Designing a nanobody against an ArsR family regulator

A phenylalanine on a helix near the target's C-terminus stands out at this site, with several side chains of the starting nanobody gathered around it. The target is an ArsR family transcriptional regulator from Nitrososphaerota. Every structure and every verdict on binding here comes from computation, not experiment.

Target sequence: MIITTQALKKAILAALADEDMTKILNAVMVISKSVNSIMREQNIPYTTAYRKIKWLLKQGLLVVDRIEITPDGKKSSLVHATLQSIAVKYEQDGMIIVEAEENLNALKKVMKKFLSME

Starting nanobody: QLQLVESGGGLVQAGGSMRLSCAASGTLIIQVMGWHRQAPGKQRELVARIVGLKTYYDDSVKGRFTISRDNTKNTVYLQMNSLKVEDTAVYYCAALAQDFAAGSDAKLYWGQGTQVTVSS

Predicted complex (target, then binder):
Amino acid sequence: MIITTQALKKAILAALADEDMTKILNAVMVISKSVNSIMREQNIPYTTAYRKIKWLLKQGLLVVDRIEITPDGKKSSLVHATLQSIAVKYEQDGMIIVEAEENLNALKKVMKKFLSME
Amino acid sequence: QLQLVESGGGLVQAGGSMRLSCAASGTLIIQVMGWHRQAPGKQRELVARIVGLKTYYDDSVKGRFTISRDNTKNTVYLQMNSLKVEDTAVYYCAALAQDFAAGSDAKLYWGQGTQVTVSS
């Protein structure tokens, strides 16, 4: 589908231009992961990974799809990419077209929770 | 904690248009935003919601209402066109939001509502 929201279009373009953000998005395209798992797998410093994951969550490019209890009894959020493919076209009139496909697996869990909490 | 503040409601004639806004403030991560409405003597019902790129509309408002979201402002909008007397209700903003730092479960937050009155 074509992205018509300018704020979301700008966020997608910014994320694609950032090496850490592309690594994060790719790491959680198929399954959701914690910040620590992403940090270790992608070799990104914790504070950088945490900051960029929060930004991606704020933009709607990530979602928390479940909570996990770690062995020490703490809660950990698992994040999932909300988009599974992105295409960018630069047209001759200077128009930028962004097309994306949603990751329905990531969105179904969040949607079910919203509908059940009414 | 999350606070939702609606604006844009009021009185409008049938066939008219109105735009509702809902600004979210706070540090929580918002996963879903939407609009519900409650007409006198009826239960609150979902009007529209948005998560990521996906929108949902109740059949009674399809083609007349448009939901949109600006994640940089944590704001959701409801553009209401071709308004009918049956659209008269209190419209509530809702958000499913989570404290990411604490890893807590998401909770549903509600605004105080804004009255929309459509006169014939």
């Amino acid at each position: 589908m074509i992205i018509t929201t300018q704020a979301l279009k700008k966020a997608i373009l910014a994320a694609l231009a950032d090496e850490d953000m592309t690594k994060i998005l790719n790491a959680v395209m198929v399954i959701s992961k914690s910040v620590n798992s992403i940090m270790r797998e992608q070799n990104i410093p914790y504070t950088t990974a945490y900051r960029k994951i929060k930004w991606l969550l704020k933009q709607g490019l990530l979602v928390v799809d479940r909570i996990e209890i770690t062995p020490d009894g703490k809660k950990s959020s698992l994040v999932h990419a909300t988009l599974q493919s992105i295409a960018v076209k630069y047209e001759q009139d200077g128009m930028i077209i962004v097309e994306a496909e949603e990751n329905l697996n990531a969105l179904k869990k969040v949607m079910k929770k919203f509908l059940s909490m009414e | 904690q999350l606070q939702l503040v609606e604006s844009g409601g009021g009185l409008v004639q049938a066939g008219g248009s109105m735009r509702l806004s809902c600004a979210a403030s706070g540090t929580l991560i918002i996963q879903v935003m939407g609009w519900h409405r409650q007409a006198p003597g009826k239960q609150r019902e979902l009007v529209a919601r948005i998560v990521g790129l996906k929108t949902y509309y109740d059949d009674s408002v399809k083609g007349r209402f448009t939901i949109s979201r600006d994640n940089t402002k944590n704001t959701v909008y409801l553009q209401m066109n071709s308004l009918k007397v049956e659209d008269t209700a209190v419209y509530y903003c809702a958000a499913l939001a989570q404290d990411f730092a604490a890893g807590s479960d998401a909770k549903l937050y509600w605004g105080q509502g804004t009255q929309v009155t459509v006169s014939s």

Both chains are numbered sequentially, with no antibody scheme. That phenylalanine, target Phe114, meets binder Val32, His36, Arg49, Ala94, Leu96 and Leu108. In the binder's CDR3 loop, Phe100 lies among target residues including Val35, Tyr50, Leu57, Val64 and Val79, while CDR2 reaches target Leu8 and Glu102.

1. What happens with tryptophan in place of Val32 in CDR1 and asparagine in place of Leu53 in CDR2? The design ranks far worse than the start, which remains the working design. Val32 touched target Phe114, and Leu53 lay against target Met1, Ile3 and Leu8. No reliable pose emerges, so crowding by tryptophan and lost hydrophobic contact are only guesses.

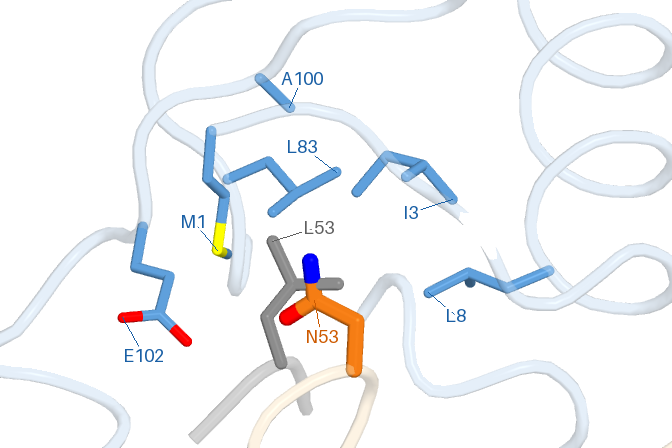
Asparagine in place of Leu53 near target Met1, Ile3 and Leu8, with the old side chain gray, the new one orange and target residues blue. Dashes in these pictures mark polar contacts in a single prediction; the text counts only contacts that most of the models share.

2. How does CDR2 fare with tyrosine in place of Leu53 and leucine in place of Lys54? This ranks better and becomes the working design. The pose shifts: both positions give up backbone hydrogen bonds to target Glu102, and Tyr53 meets target Ala7 and Leu8 while bonding backbone to backbone with Gln59. Leu54 only grazes the target. In the framework, Leu46 gains target Phe114 and Leu115, and Arg69 bonds to the backbone of target Lys58. Neither mutation can be credited alone.

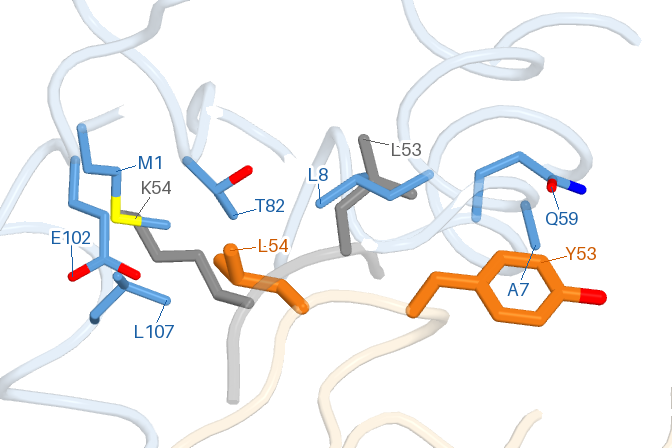
Tyrosine in place of Leu53 and leucine in place of Lys54 near target Leu8, Gln59 and Glu102, with the old binder laid onto the new pose.

3. What about aspartate in place of Ile29, leucine in place of Tyr53 and phenylalanine in place of Leu54? The design is superior by the score, and all three mutations carry forward. In CDR1, Ile29 hardly reached target Lys54, whereas the negative aspartate forms a salt bridge with it. Leu53 keeps the backbone bond, and Phe54 spreads over target Met1, Leu8, Gly60, Leu61 and Leu83.

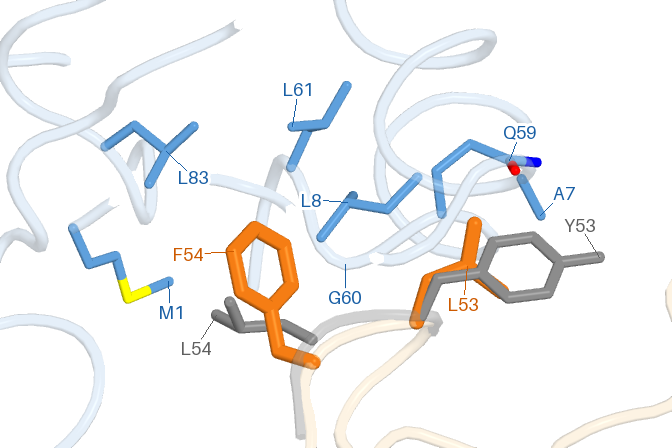
Phenylalanine in place of Leu54 and leucine in place of Tyr53, beside target Leu8, Gln59 and Leu83.

4. Does leucine in place of Gly34 suit CDR1? Predicted binding is far weaker, so glycine stays. Leucine rests on target Phe114, which glycine only skimmed, but binder Val32 and His36 lose that ring. The added bulk probably displaces its neighbors.

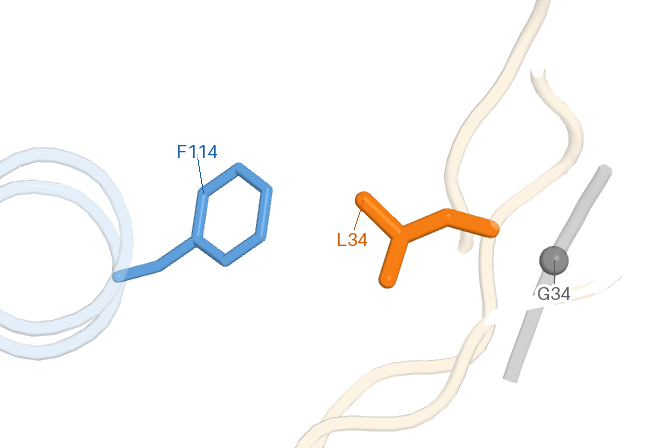
Leucine in place of Gly34, next to target Phe114.

5. What follows from valine in place of Leu53, valine in place of Ala94 and serine in place of Phe100? The design ranks far worse and is dropped. Val53 loses the backbone bond to target Gln59, while Val94 in CDR3 still meets target Phe114. Small, polar serine vacates the hydrophobic pocket that Phe100 filled, a likely cause, though not an isolated one.

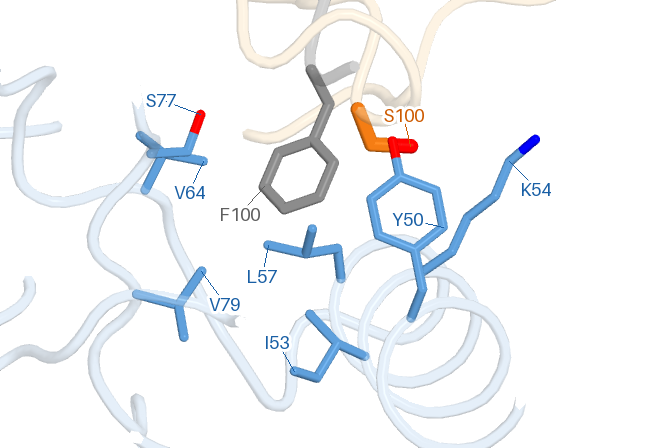
Serine in place of Phe100, with target Tyr50, Leu57, Val64 and Val79.

6. And leucine in place of Phe54, on its own? It is predicted to bind more tightly and becomes the working design. The ring's broad contacts give way to packing on target Leu107, so contacts alone do not explain the gain. The result suggests that design 3 owed its advance to position 29, position 53 or both.

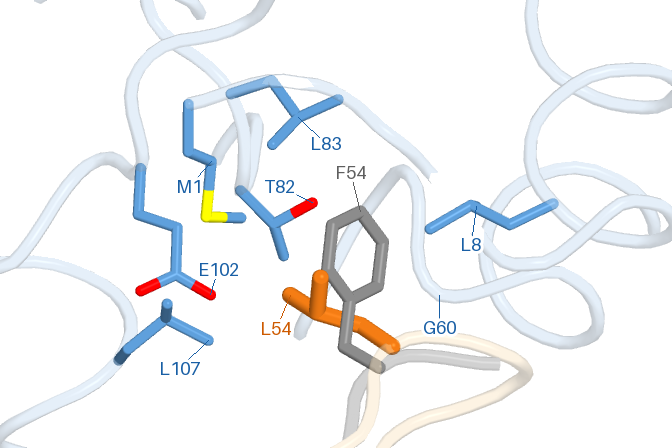
Leucine in place of Phe54, among target Met1, Leu8 and Leu107.

7. How do tyrosine in place of Arg49, arginine in place of Ala101 and leucine in place of Gly103 perform? Together they are inferior by the score, and none is kept. In CDR2, Tyr49 retains target Met111 and Phe114. In CDR3, Arg101 only brushes target Tyr50, as alanine did, and Leu103 settles against target Lys75 and Ser77. The cost may lie in lost hydrogen bonds, from binder Arg69 to target Lys58 and binder Gln98 to target Ser77.

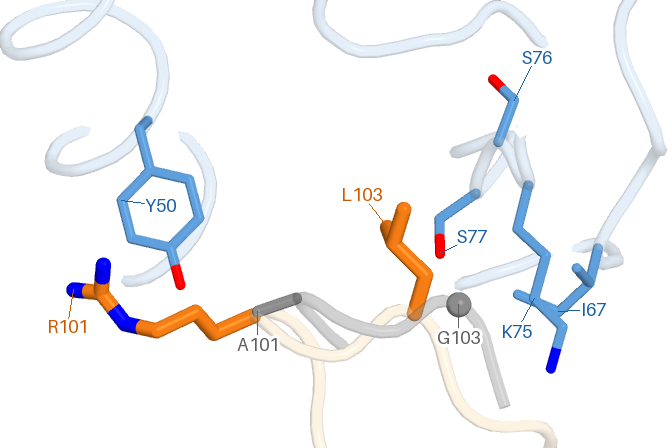
Leucine in place of Gly103 and arginine in place of Ala101, near target Tyr50, Lys75 and Ser77.

8. What does phenylalanine in place of Leu108 do in CDR3? It ranks worse, so leucine remains. Leucine touched target Phe114, and the ring adds target Lys113, Met117 and Glu118, but binder Arg69 loses its hydrogen bond. A wider local contact may come at a price elsewhere.

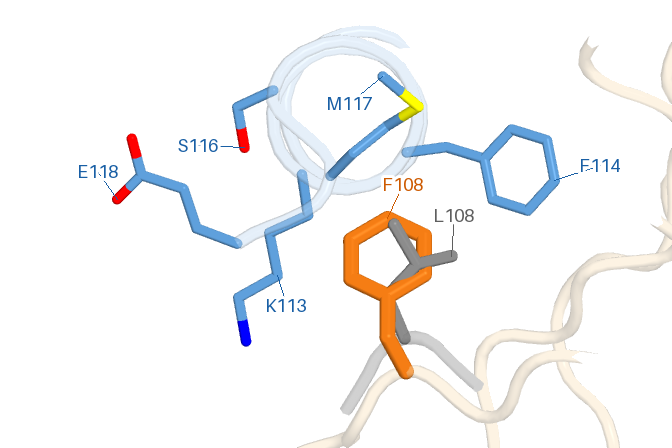
Phenylalanine in place of Leu108, beside target Lys113, Phe114 and Met117.

9. What if the binder carries tyrosine in place of both Asp29 and Phe100? It is predicted to bind far more weakly and is set aside. Tyr29 loses the salt bridge to target Lys54 and finds no stable partner. Tyr100 leaves the pocket for target Lys75, perhaps because its hydroxyl is hard to bury. Either loss could be responsible.

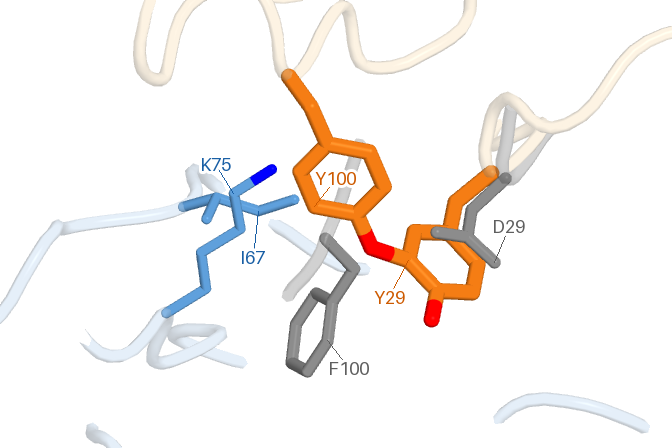
Tyrosine in place of Phe100 and Asp29, with target Ile67 and Lys75 and the old binder laid onto the new pose.

10. Where do serine in place of Leu54, histidine in place of Ala95 and glutamine in place of Gly103 lead? The result is far inferior by the score, leaving the working design unchanged. Ser54 trades target Leu107 for a backbone bond to Glu102, and His95 in CDR3 lacks even alanine's faint touch on target Phe114. Gln103 gains hydrogen bonds to target Ser77, apparently too little to offset losses that include binder Leu53's backbone bond.

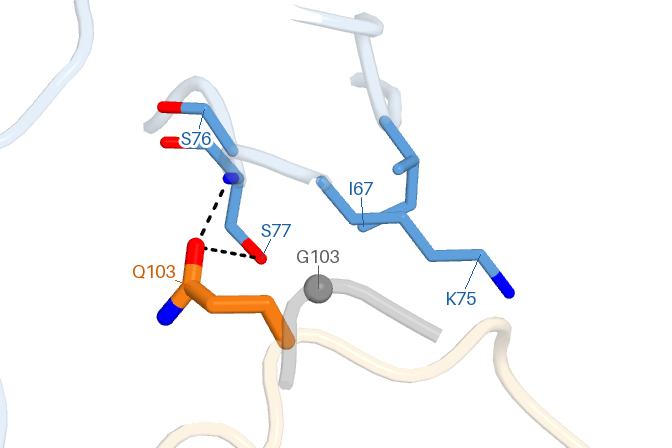
Glutamine in place of Gly103, by target Lys75, Ser76 and Ser77.

11. How does leucine in place of Val51 affect CDR2? The design ranks about the same, and valine is retained. Valine lightly touched target Gln59, Gly60 and Val63, while leucine sits more firmly on Gly60. This position seems to tolerate the extra carbon without profiting from it.

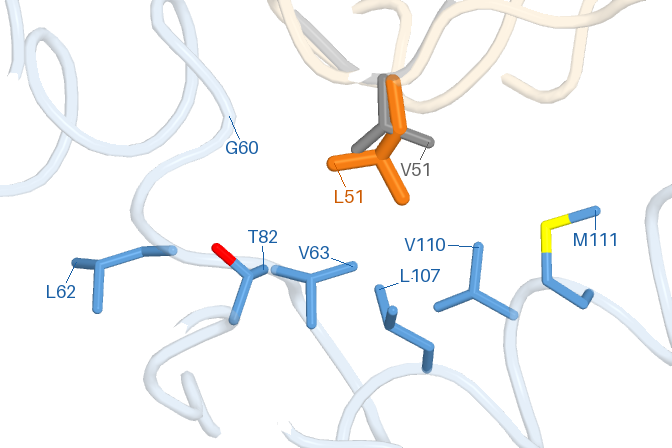
Leucine in place of Val51, near target Gly60 and Val63.

12. What comes of arginine in place of Leu54? Predicted binding weakens, and leucine stays. Arginine forms a salt bridge with target Glu102, bonds to Thr82 and touches Leu8. However, the packing on target Leu107 goes, as does binder Gln98's bond to target Ser77. The new polar contacts may not repay the cost of stripping water from a charge.

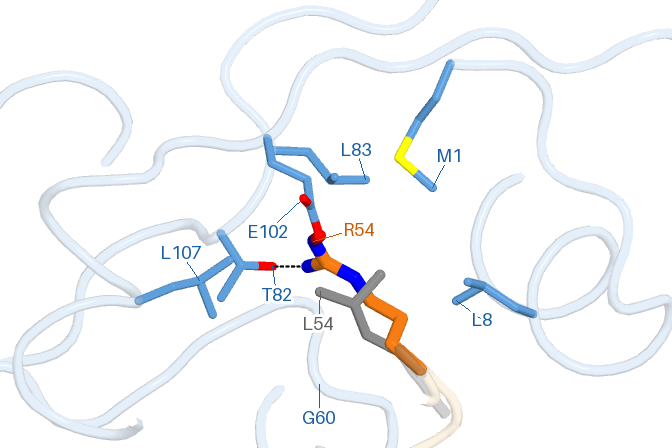
Arginine in place of Leu54, with target Thr82, Glu102 and Leu107.

13. What of glycine in place of Leu53, threonine in place of Leu54 and asparagine in place of Asp105? This design ranks worse and is discarded. Glycine has no side chain to cover target Ala7 and Leu8, and Thr54 meets target Met1 and Glu102 instead of Leu107. Position 105 in CDR3 scarcely reaches target Ile67 either way, making the CDR2 mutations the likelier cause.

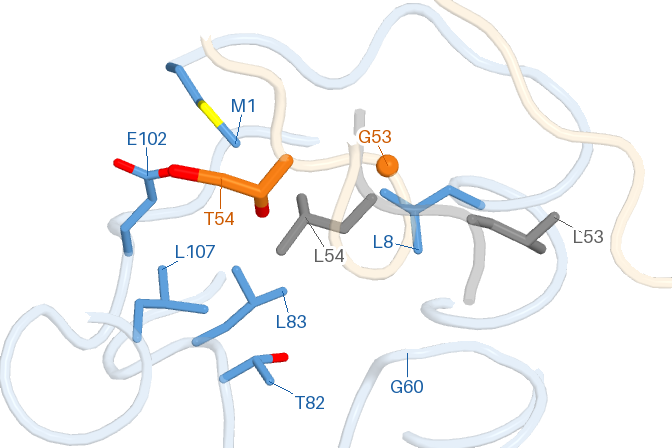
Threonine in place of Leu54 and glycine in place of Leu53, near target Met1, Leu8 and Glu102.

14. How does the binder respond to valine in place of Gly52 and asparagine in place of Gln98? It is far inferior by the score, so neither is adopted. Valine presses on target Gly60 and Thr82, where glycine made little contact, and binder Leu53 and Arg69 lose their bonds to the target's backbone. The shorter Asn98 hardly reaches target Val64 and Ser77. Both crowding and lost reach are plausible.

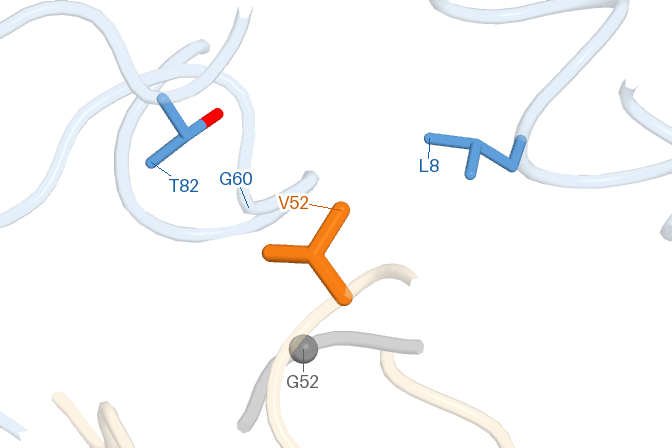
Valine in place of Gly52 near target Leu8, Gly60 and Thr82, with the old binder laid onto the new pose.

15. What results from leucine in place of Val32, asparagine in place of Leu54 and threonine in place of Leu96? Much weaker binding is predicted, and the working design stands. Leu32 adds target Val110 and Met111, while Thr96 in CDR3 moves from target Lys113 to Phe114. Asn54 exchanges target Leu107 for hydrogen bonds to Glu102, and binder Leu53 loses its backbone bond, so a disturbed CDR2 may contribute.

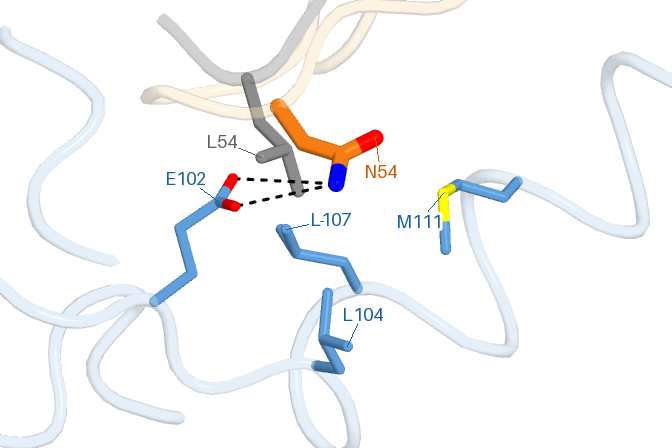
Asparagine in place of Leu54 near target Glu102 and Leu107, with the old binder laid onto the new pose.

16. What happens with glutamine in place of Val51, isoleucine in place of Leu53 and valine in place of Ala101? The design ranks far worse and is not kept. Gln51 remains loosely engaged, and Val101 gains packing on target Tyr50. Binder Ile53 keeps target Leu8 but loses Ala7 and Gln59, and the hydrogen bonds from binder Arg69 and Gln98 disappear. Isoleucine's branching may fit poorly, though it is not tested alone.

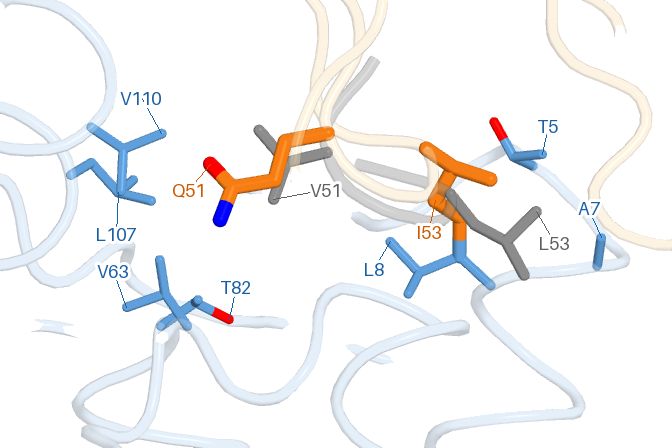
Isoleucine in place of Leu53 and glutamine in place of Val51, near target Ala7, Leu8 and Val63.

The best overall is design 6, which ranks far better than the start and has a confidently predicted interface. Its only net mutations are aspartate in place of Ile29 and leucine in place of Lys54.

Final nanobody: QLQLVESGGGLVQAGGSMRLSCAASGTLDIQVMGWHRQAPGKQRELVARIVGLLTYYDDSVKGRFTISRDNTKNTVYLQMNSLKVEDTAVYYCAALAQDFAAGSDAKLYWGQGTQVTVSS

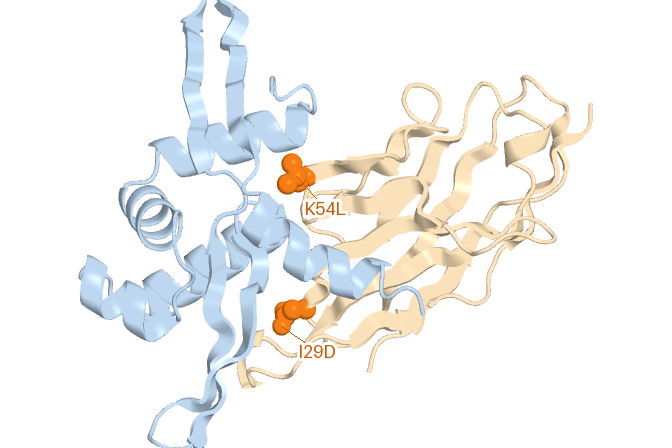
The final complex, with the target pale blue, the binder pale orange and side chains that differ from the start as orange spheres.

The predictions favor a binder that covers three largely hydrophobic patches. Binder Phe100 fills the pocket around target Tyr50, Leu57 and Val64. Binder Val32, His36, Leu46, Arg49, Ala94 and Leu108 surround target Phe114. In CDR2, leucines at 53 and 54 meet target Leu8 and Leu107, respectively. Polar links complete the fit: binder Asp29 to target Lys54, binder Gln98 to target Ser77, and binder Arg69 and the Leu53 backbone to the target's backbone at Lys58 and Gln59.

On the evidence of single mutations, the predictions disfavor extra bulk at binder positions 34 and 108, and phenylalanine or arginine at 54. Less directly, the combined mutations argue against replacing binder Phe100, enlarging Gly52 or shortening Gln98. Added contacts tend not to help the predicted binding when existing ones are lost in exchange.